The binder covers a surface formed by two helical stretches of a NIPSNAP domain-containing protein, where exposed leucine, proline and alanine side chains lie among charged residues, many of them glutamates.

Target sequence: MITCHLRYVIDPYKLAEFEEYARLWIPIVNRMGGTHHGYFLPSEGANNIAIALFSFPSLAAYEDYRTRMASDPECQAAFELDKHNRSIVSYERSFMRPVLG

The binder is a 121-residue nanobody that starts as: EVQLVESGGRLVRTGGSLRLSCAASGRTSDIFMVGWFRQAPGKEREVVAAIKWRDGRSWHADFVKGRFTISRDNAKNTVYLQMNSLKPEDTAVYYCAAWVRTSEGGREAYWGQGTQVTVSS

Co-folded model of the target and the binder:
Amino acid sequence: MITCHLRYVIDPYKLAEFEEYARLWIPIVNRMGGTHHGYFLPSEGANNIAIALFSFPSLAAYEDYRTRMASDPECQAAFELDKHNRSIVSYERSFMRPVLG
Amino acid sequence: EVQLVESGGRLVRTGGSLRLSCAASGRTSDIFMVGWFRQAPGKEREVVAAIKWRDGRSWHADFVKGRFTISRDNAKNTVYLQMNSLKPEDTAVYYCAAWVRTSEGGREAYWGQGTQVTVSS
């Protein structure tokens, strides 16, 4: 089991657009072999940092997911929405070993 | 289940206009998003535009650059693609797809059979 941690720097004037992006991706990850643990948007503190966490059985499974998403029509529509909204300024992706209890 | 029927594809000259229709029937209340896609011979299918079913927010691929507009007629359960300033590279089979929420929170996709658009020089 490997967990992908995504740290987004987002446009604070486009939080609603980022939430829309997040709501599209949660079910996509879940149907494509992952387990999405959620998006976490600014509440108190920094107004422009969001986190997403999702897991795959292995890095190989994650790589397979990345390959399949490029040709998946729902993913293509979601990518176009991101380009349209431009809510994401930058991101950092890290892969971590989960300890879940 | 949802059924989708595309129509309106035909031969047009460069610079012409065309309006495609995607009529949805069946359990249309569960649709959350509809998209137009196209596939030219020997090329991968690509997204053209998409629209949220309930609120009508829409977005378009960069290569349309204001030439194509997706819209929805709520009364007719129909999604349109208005195509203006057509170019030969727009020649393709155009498909509509609908994504439906399932009772378990999952997603299902339904596709039409496609409609041929041919743009001559």

Numbering is sequential along each chain and follows no antibody scheme. Nothing here is measured: the structures and binding outcomes are all computed predictions.

At the start, the binder's CDR2 loop pairs Lys52 and Arg57 with target Glu20 and lays Trp59 against target Glu80, Leu81 and His84. CDR1 touches target Ala77, CDR3 reaches target Pro27, Pro73 and Glu74, and the framework rests on target Pro73, Gln76 and Glu80. Each round changes the parent, the best binder so far.

## Round 1: G106Y

We evaluate G106Y, which is predicted to bind far more strongly than the parent. In CDR3, Gly106 has no lasting contact, whereas tyrosine packs against target Asn30 and Arg31, and binder Phe32 also settles onto target Leu24. The added packing plausibly explains the gain, and G106Y is carried forward.

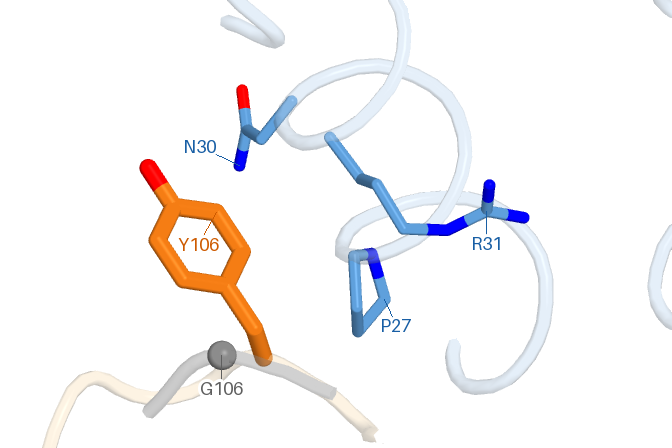
G106Y beside target Pro27, Asn30 and Arg31, with the old residue in gray, the new one in orange and the target's residues in blue. In every panel, a dashed line is a polar contact in that particular model; some don't hold up in repeat predictions, and the text doesn't count them.

## Round 2: F32W

Once F32W is in the sequence, predicted affinity is far lower. The larger CDR1 ring keeps target Leu24 and adds Glu20, but the binder shifts. Its Arg57 loses the salt bridge to target Glu20, and its Met33 and Trp59 lose their contacts with target Ala77. Tryptophan seems to fit only at its neighbors' expense.

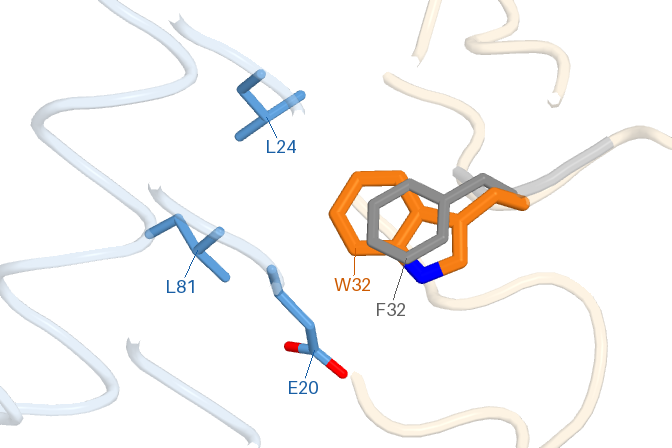
F32W near target Glu20, Leu24 and Leu81, with the old binder laid onto the new pose.

## Round 3: S58N/Y106H

The modelled interface of S58N/Y106H is far worse than the parent's. Position 58 in CDR2 only grazes target His84 with either side chain, while His106 gives up tyrosine's packing on target Asn30 and Arg31. That is the visible loss, although neither change is tested alone.

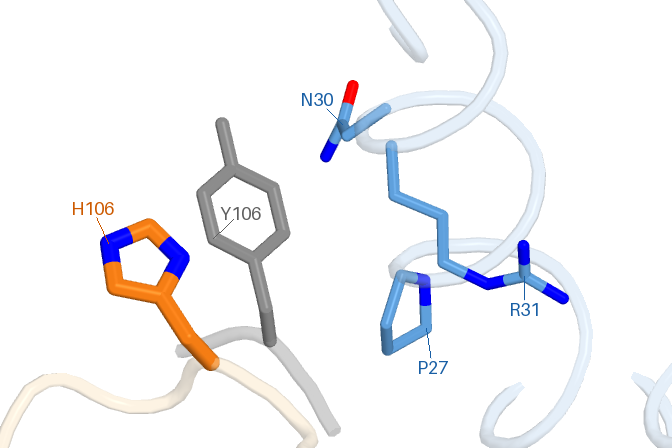
Y106H beside target Pro27, Asn30 and Arg31.

## Round 4: M33F/R57N

Assessed for binding, M33F/R57N is predicted to be much weaker than the parent. In CDR1, Phe33 keeps methionine's contact with target Ala77 and adds Leu24. In CDR2, the short, neutral Asn57 loses arginine's salt bridge to target Glu20. The pose moves too, pulling binder Phe32 off target Leu24, so bulk and lost charge may both contribute.

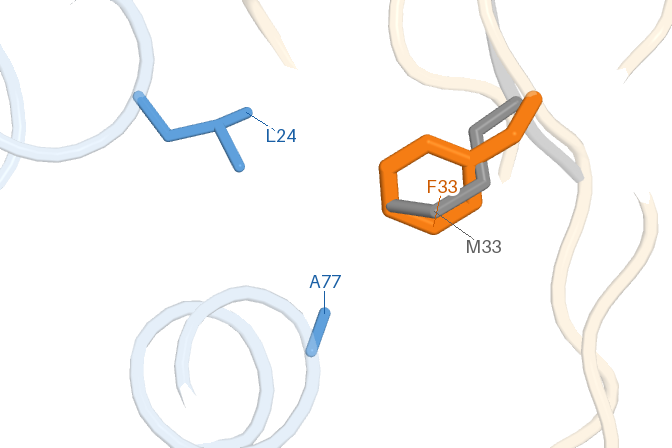
M33F near target Leu24 and Ala77, with the old binder superposed on the new pose.

## Round 5: K52Y/G105A

We evaluate K52Y/G105A and find far weaker computed binding. Tyr52 lies against target Glu20 and Leu81 but cannot replace lysine's salt bridge, and as the binder shifts, its Arg57 loses its own bridge. In CDR3, Ala105 loses glycine's faint touch on target Pro27. Depriving target Glu20 of both positive partners is a likely cost.

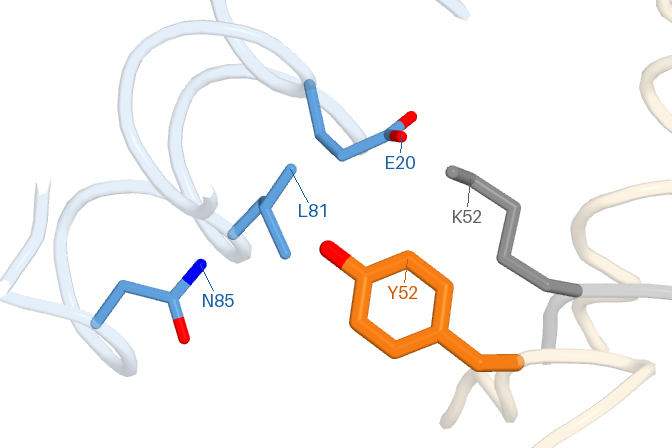
K52Y among target Glu20, Leu81 and Asn85.

## Round 6: W59S/Y106H

With W59S/Y106H in place, expected affinity is about unchanged. Ser59 trades tryptophan's broad packing for hydrogen bonds to the side chain and backbone of target Glu80, and binder Met33 and Ala50 close onto target Leu81. His106 again lacks tyrosine's contacts. Either the rearrangement offsets that loss, or histidine costs less than round 3 suggests. The parent stays.

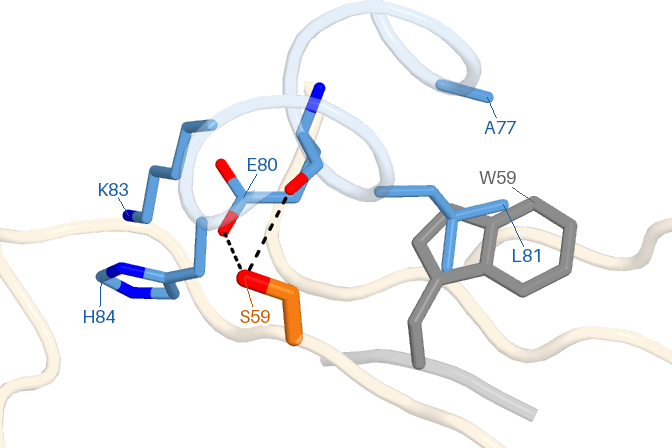
W59S beside target Ala77, Glu80, Leu81, Lys83 and His84.

## Round 7: R57K/Y106N/R107Y

The interface of R57K/Y106N/R107Y is predicted to be better than the parent's. In CDR3, Arg107 contacts target Leu24 and Pro27 and pairs with Glu74. In the shifted pose, Tyr107 instead lies across target Glu20, Arg23 and Leu24, with a backbone-to-backbone hydrogen bond to Arg23. Position 106 moves from target Asn30 and Arg31 to Ile26 and Pro27, and binder Phe32 from target Leu24 to Glu20 and Leu81. Lys57 makes no steady contact.

The new packing may outweigh the salt bridges lost at binder positions 57 and 107, though no single change can take the credit. All three are carried forward.

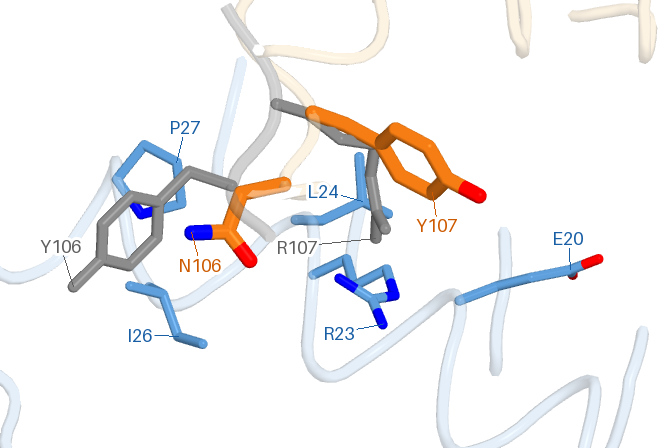
R107Y and Y106N along target Glu20, Arg23, Leu24, Ile26 and Pro27, with the old binder laid onto the new pose.

## Round 8: A109K

When A109K is assessed, its modelled binding is far weaker than the parent's. Ala109 in CDR3 already rests on target Glu74, and lysine adds a salt bridge to it. However, framework Glu44 leaves target Ser71, and framework Arg45 leaves target Pro73 and Gln76. The new charge pair apparently cannot repay the disturbance to the framework.

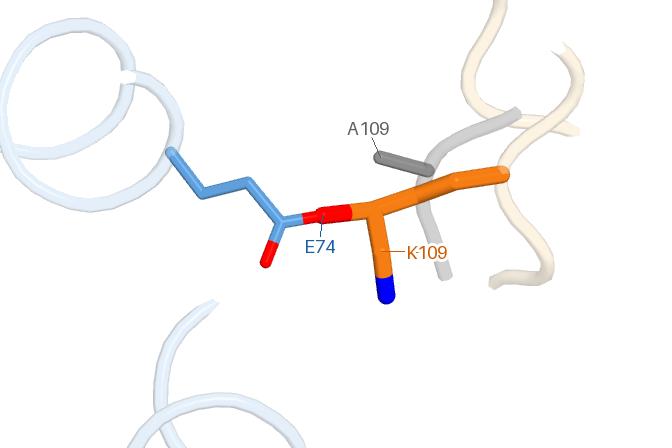
A109K next to target Glu74.

## Round 9: F32I/K52I/Y107W

We evaluate F32I/K52I/Y107W, which is expected to bind far more weakly. Ile32 loses phenylalanine's packing on target Glu20 and Leu81. Ile52 reaches target Leu81 but forfeits the Glu20 salt bridge, although binder Arg54 forms one instead. Trp107 keeps tyrosine's packing partners without its backbone hydrogen bond, and its CDR3 neighbors leave target Pro27. The cost may be spread over all three loops.

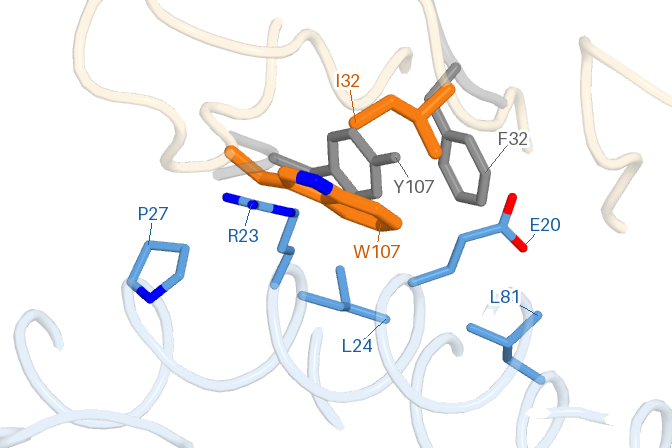
Y107W and F32I among target Glu20, Arg23, Leu24, Pro27 and Leu81.

## Round 10: M33F/W59R

Once M33F/W59R is introduced, predicted affinity falls steeply. Phe33 presses on target Leu24, Ala77 and Leu81, where methionine only brushes the leucines. Arg59 keeps target Glu80 and Leu81 but loses His84. The pose shifts and binder Phe32 loses its packing, echoing its displacement in round 4 and suggesting that a ring at 33 crowds this region.

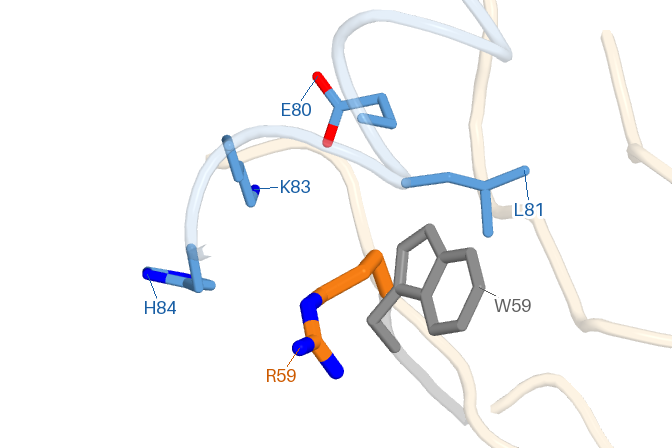
W59R beside target Glu80, Leu81, Lys83 and His84.

## Round 11: Y107L/A109K

For Y107L/A109K, the computed interface is far worse than the parent's. The variant cannot be placed reliably, so there are no new contacts to interpret. It removes the ring that spans target Glu20, Arg23 and Leu24, and repeats the lysine near target Glu74 that fares poorly alone.

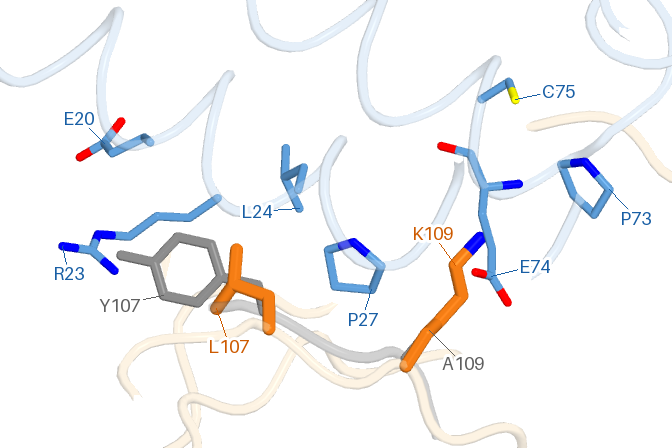
Y107L and A109K laid onto the earlier design's pose, near target Glu20, Arg23, Leu24 and Glu74.

## Round 12: W59T/N106Y

Assessed against the target, W59T/N106Y is predicted to bind far less strongly. In the parent, Trp59 covers target Glu80, Leu81 and His84, and Asn106 meets target Ile26 and Pro27. The variant's pose is too uncertain to explain the result, but tyrosine's benefit in round 1 need not transfer to a rearranged CDR3.

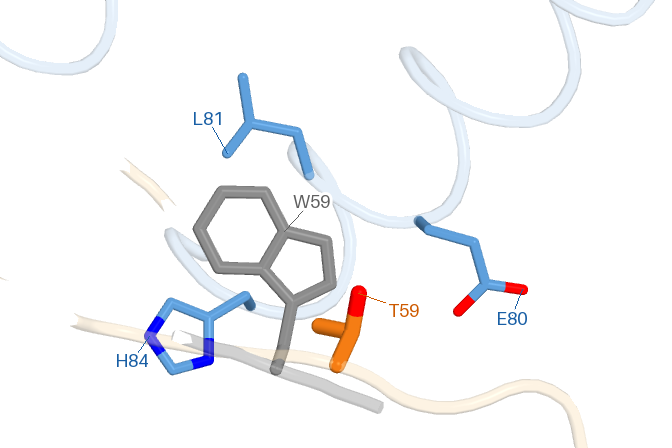
W59T with target Glu80, Leu81 and His84.

## Round 13: F32L/A109S

We evaluate F32L/A109S and obtain weaker predicted binding. Leu32 keeps target Glu20 but exchanges Leu81 for Leu24. Ser109 adds a hydrogen bond to target Glu74 while binder Trp111 loses one to the same residue, so there may be little net gain. Binder Tyr107 and Glu108 also slip off target Glu20 and Pro27, respectively.

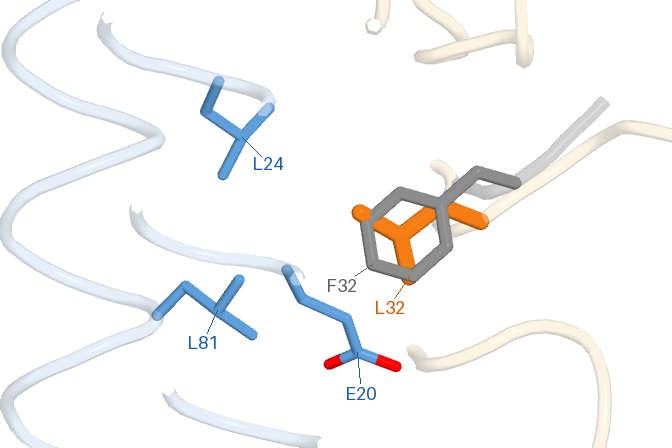
F32L among target Glu20, Leu24 and Leu81.

## Round 14: K52V/G105E/N106A

With K52V/G105E/N106A in the sequence, expected affinity is lower. Val52 cannot form lysine's salt bridge to target Glu20, and Ala106 keeps target Pro27 but loses Ile26. Glu105 loses glycine's backbone hydrogen bond to target Arg23, which binder Glu104 takes over. The missing charge pair and thinner packing are plausible causes.

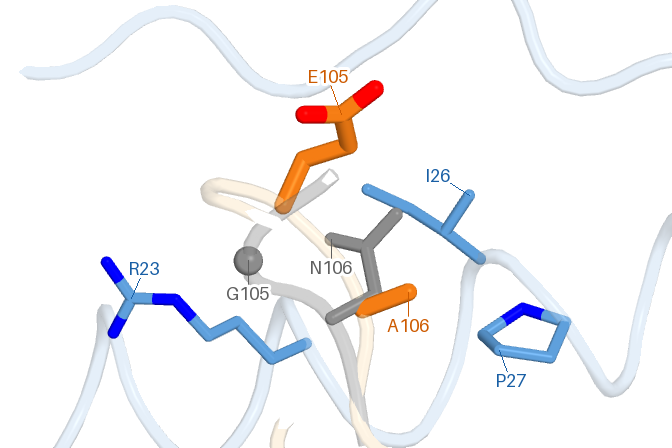
N106A and G105E beside target Arg23, Ile26 and Pro27.

## Round 15: F32H/W59Y/G105Q

The predicted interface of F32H/W59Y/G105Q is much poorer than the parent's. Binder Phe32 and Trp59, which both touch target Leu81, become more polar rings, and the glycine whose backbone bonds to target Arg23 gains a side chain. No dependable pose emerges, so contacts cannot show which change matters.

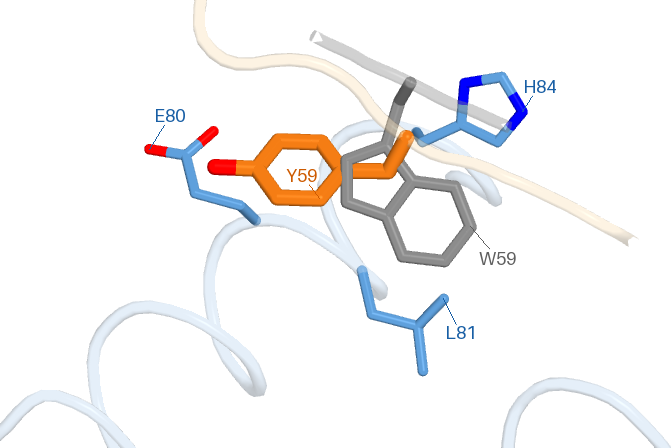
W59Y with target Glu80, Leu81 and His84.

## Round 16: Y107R/E108L

When Y107R/E108L is assessed, it is predicted to bind more strongly than the parent. Arg107 gives up tyrosine's contacts and rests on target Pro27, previously covered by binder Glu108. Leu108 lies against target Glu74 and bonds to it through its backbone. As the pose shifts, binder Asn106 takes over the backbone bond with target Arg23, and framework Val47 meets target Ala77 and Glu80.

Removing the negative charge at 108 may let the loop approach target Glu74, though the two changes are not separated. Both are carried forward.

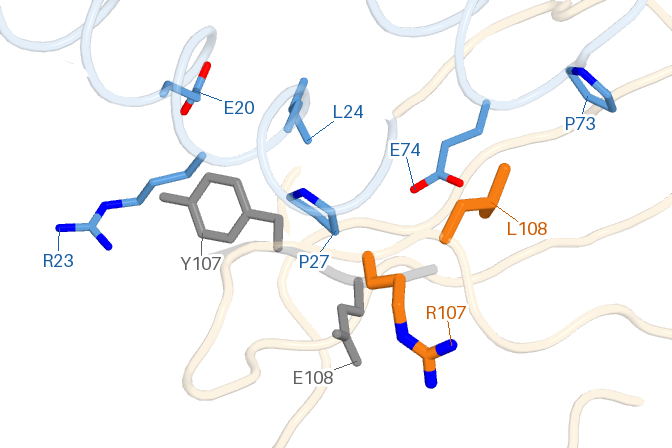
Y107R and E108L with target Glu20, Arg23, Leu24, Pro27, Pro73 and Glu74.

## Round 17: W99M/R107A

We evaluate W99M/R107A, and computed binding is far weaker. In CDR3, position 99 moves from target Ala77 to Pro73 and Glu74, and position 107 from target Pro27 to Arg31. The binder shifts, its Phe32 leaving target Glu20 and its Phe37 leaving target Ala77. One or both of the larger side chains probably help hold the parent's pose.

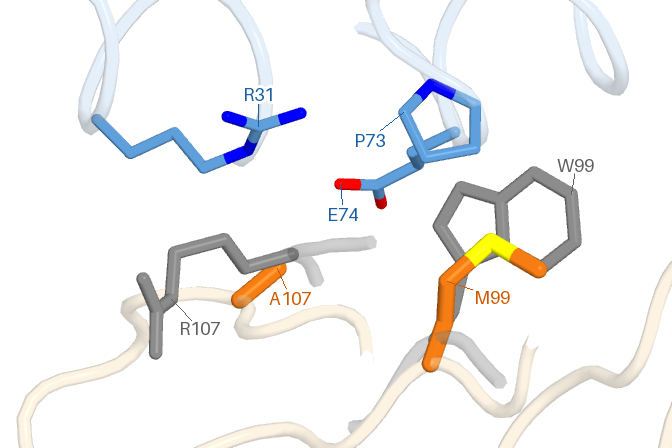
W99M and R107A near target Arg31, Pro73 and Glu74, with the old binder laid onto the new pose.

## Round 18: E104N/G105M

Once E104N/G105M is made, predicted affinity is far lower. Glu104 in CDR3 lies on target Pro27 and Asn30 and hydrogen-bonds to Asn30; the shorter asparagine offers only a backbone bond to target Arg23. Met105 packs against target Pro27, which glycine only grazes, but this apparently does not compensate.

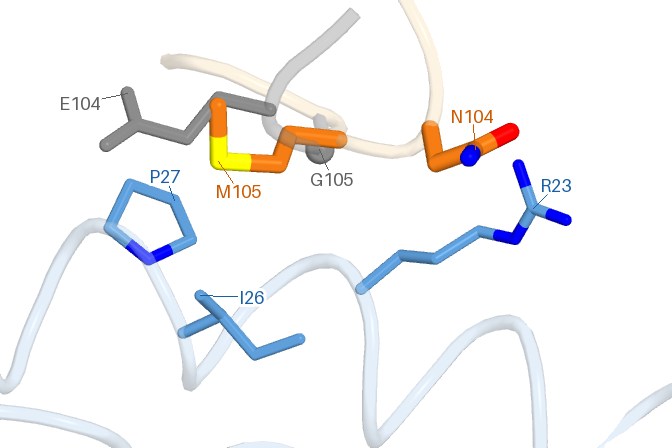
E104N and G105M near target Arg23, Ile26 and Pro27, with the old binder superposed on the new pose.

## What this target wants

The best design comes from round 16 and is predicted to bind far more strongly than the start. It carries R57K/G106N/E108L, with position 107 back at arginine.

Final sequence: EVQLVESGGRLVRTGGSLRLSCAASGRTSDIFMVGWFRQAPGKEREVVAAIKWRDGKSWHADFVKGRFTISRDNAKNTVYLQMNSLKPEDTAVYYCAAWVRTSEGNRLAYWGQGTQVTVSS

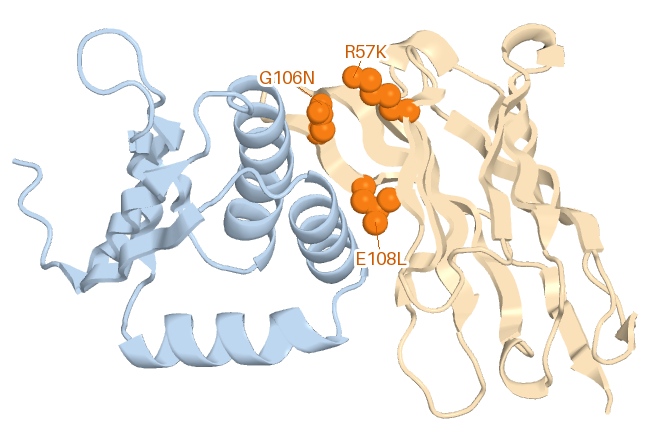
The final complex, with the target in pale blue, the binder in pale orange and the side chains that differ from the start as orange spheres.

The predictions favor a binder that holds both helical stretches. On one, target Glu20 takes a positive partner in binder Lys52 and a moderately sized ring in binder Phe32. CDR3 adds polar contacts, from Glu104 to target Asn30 and from the Asn106 backbone to target Arg23, while its long Arg107 covers target Pro27.

On the other, the predictions favor mostly nonpolar packing: binder Trp59 over target Glu80, Leu81 and His84, binder Trp99 on target Ala77, and an uncharged binder Leu108 at target Glu74. Serine at 59 is tolerated in one combination. The framework shares the load, with Phe37, Arg45 and Trp111 around target Pro73, Glu44 on target Ser71, Val47 on target Ala77 and Glu80, and Asp62 paired with target Lys83.

The clearest things to avoid are tryptophan at binder position 32 and lysine at 109, each unfavorable alone. Phenylalanine at 33 and replacements of Lys52 also fare poorly, though only ever tried with other changes. Throughout, the predictions favor judging a new contact together with whatever it displaces.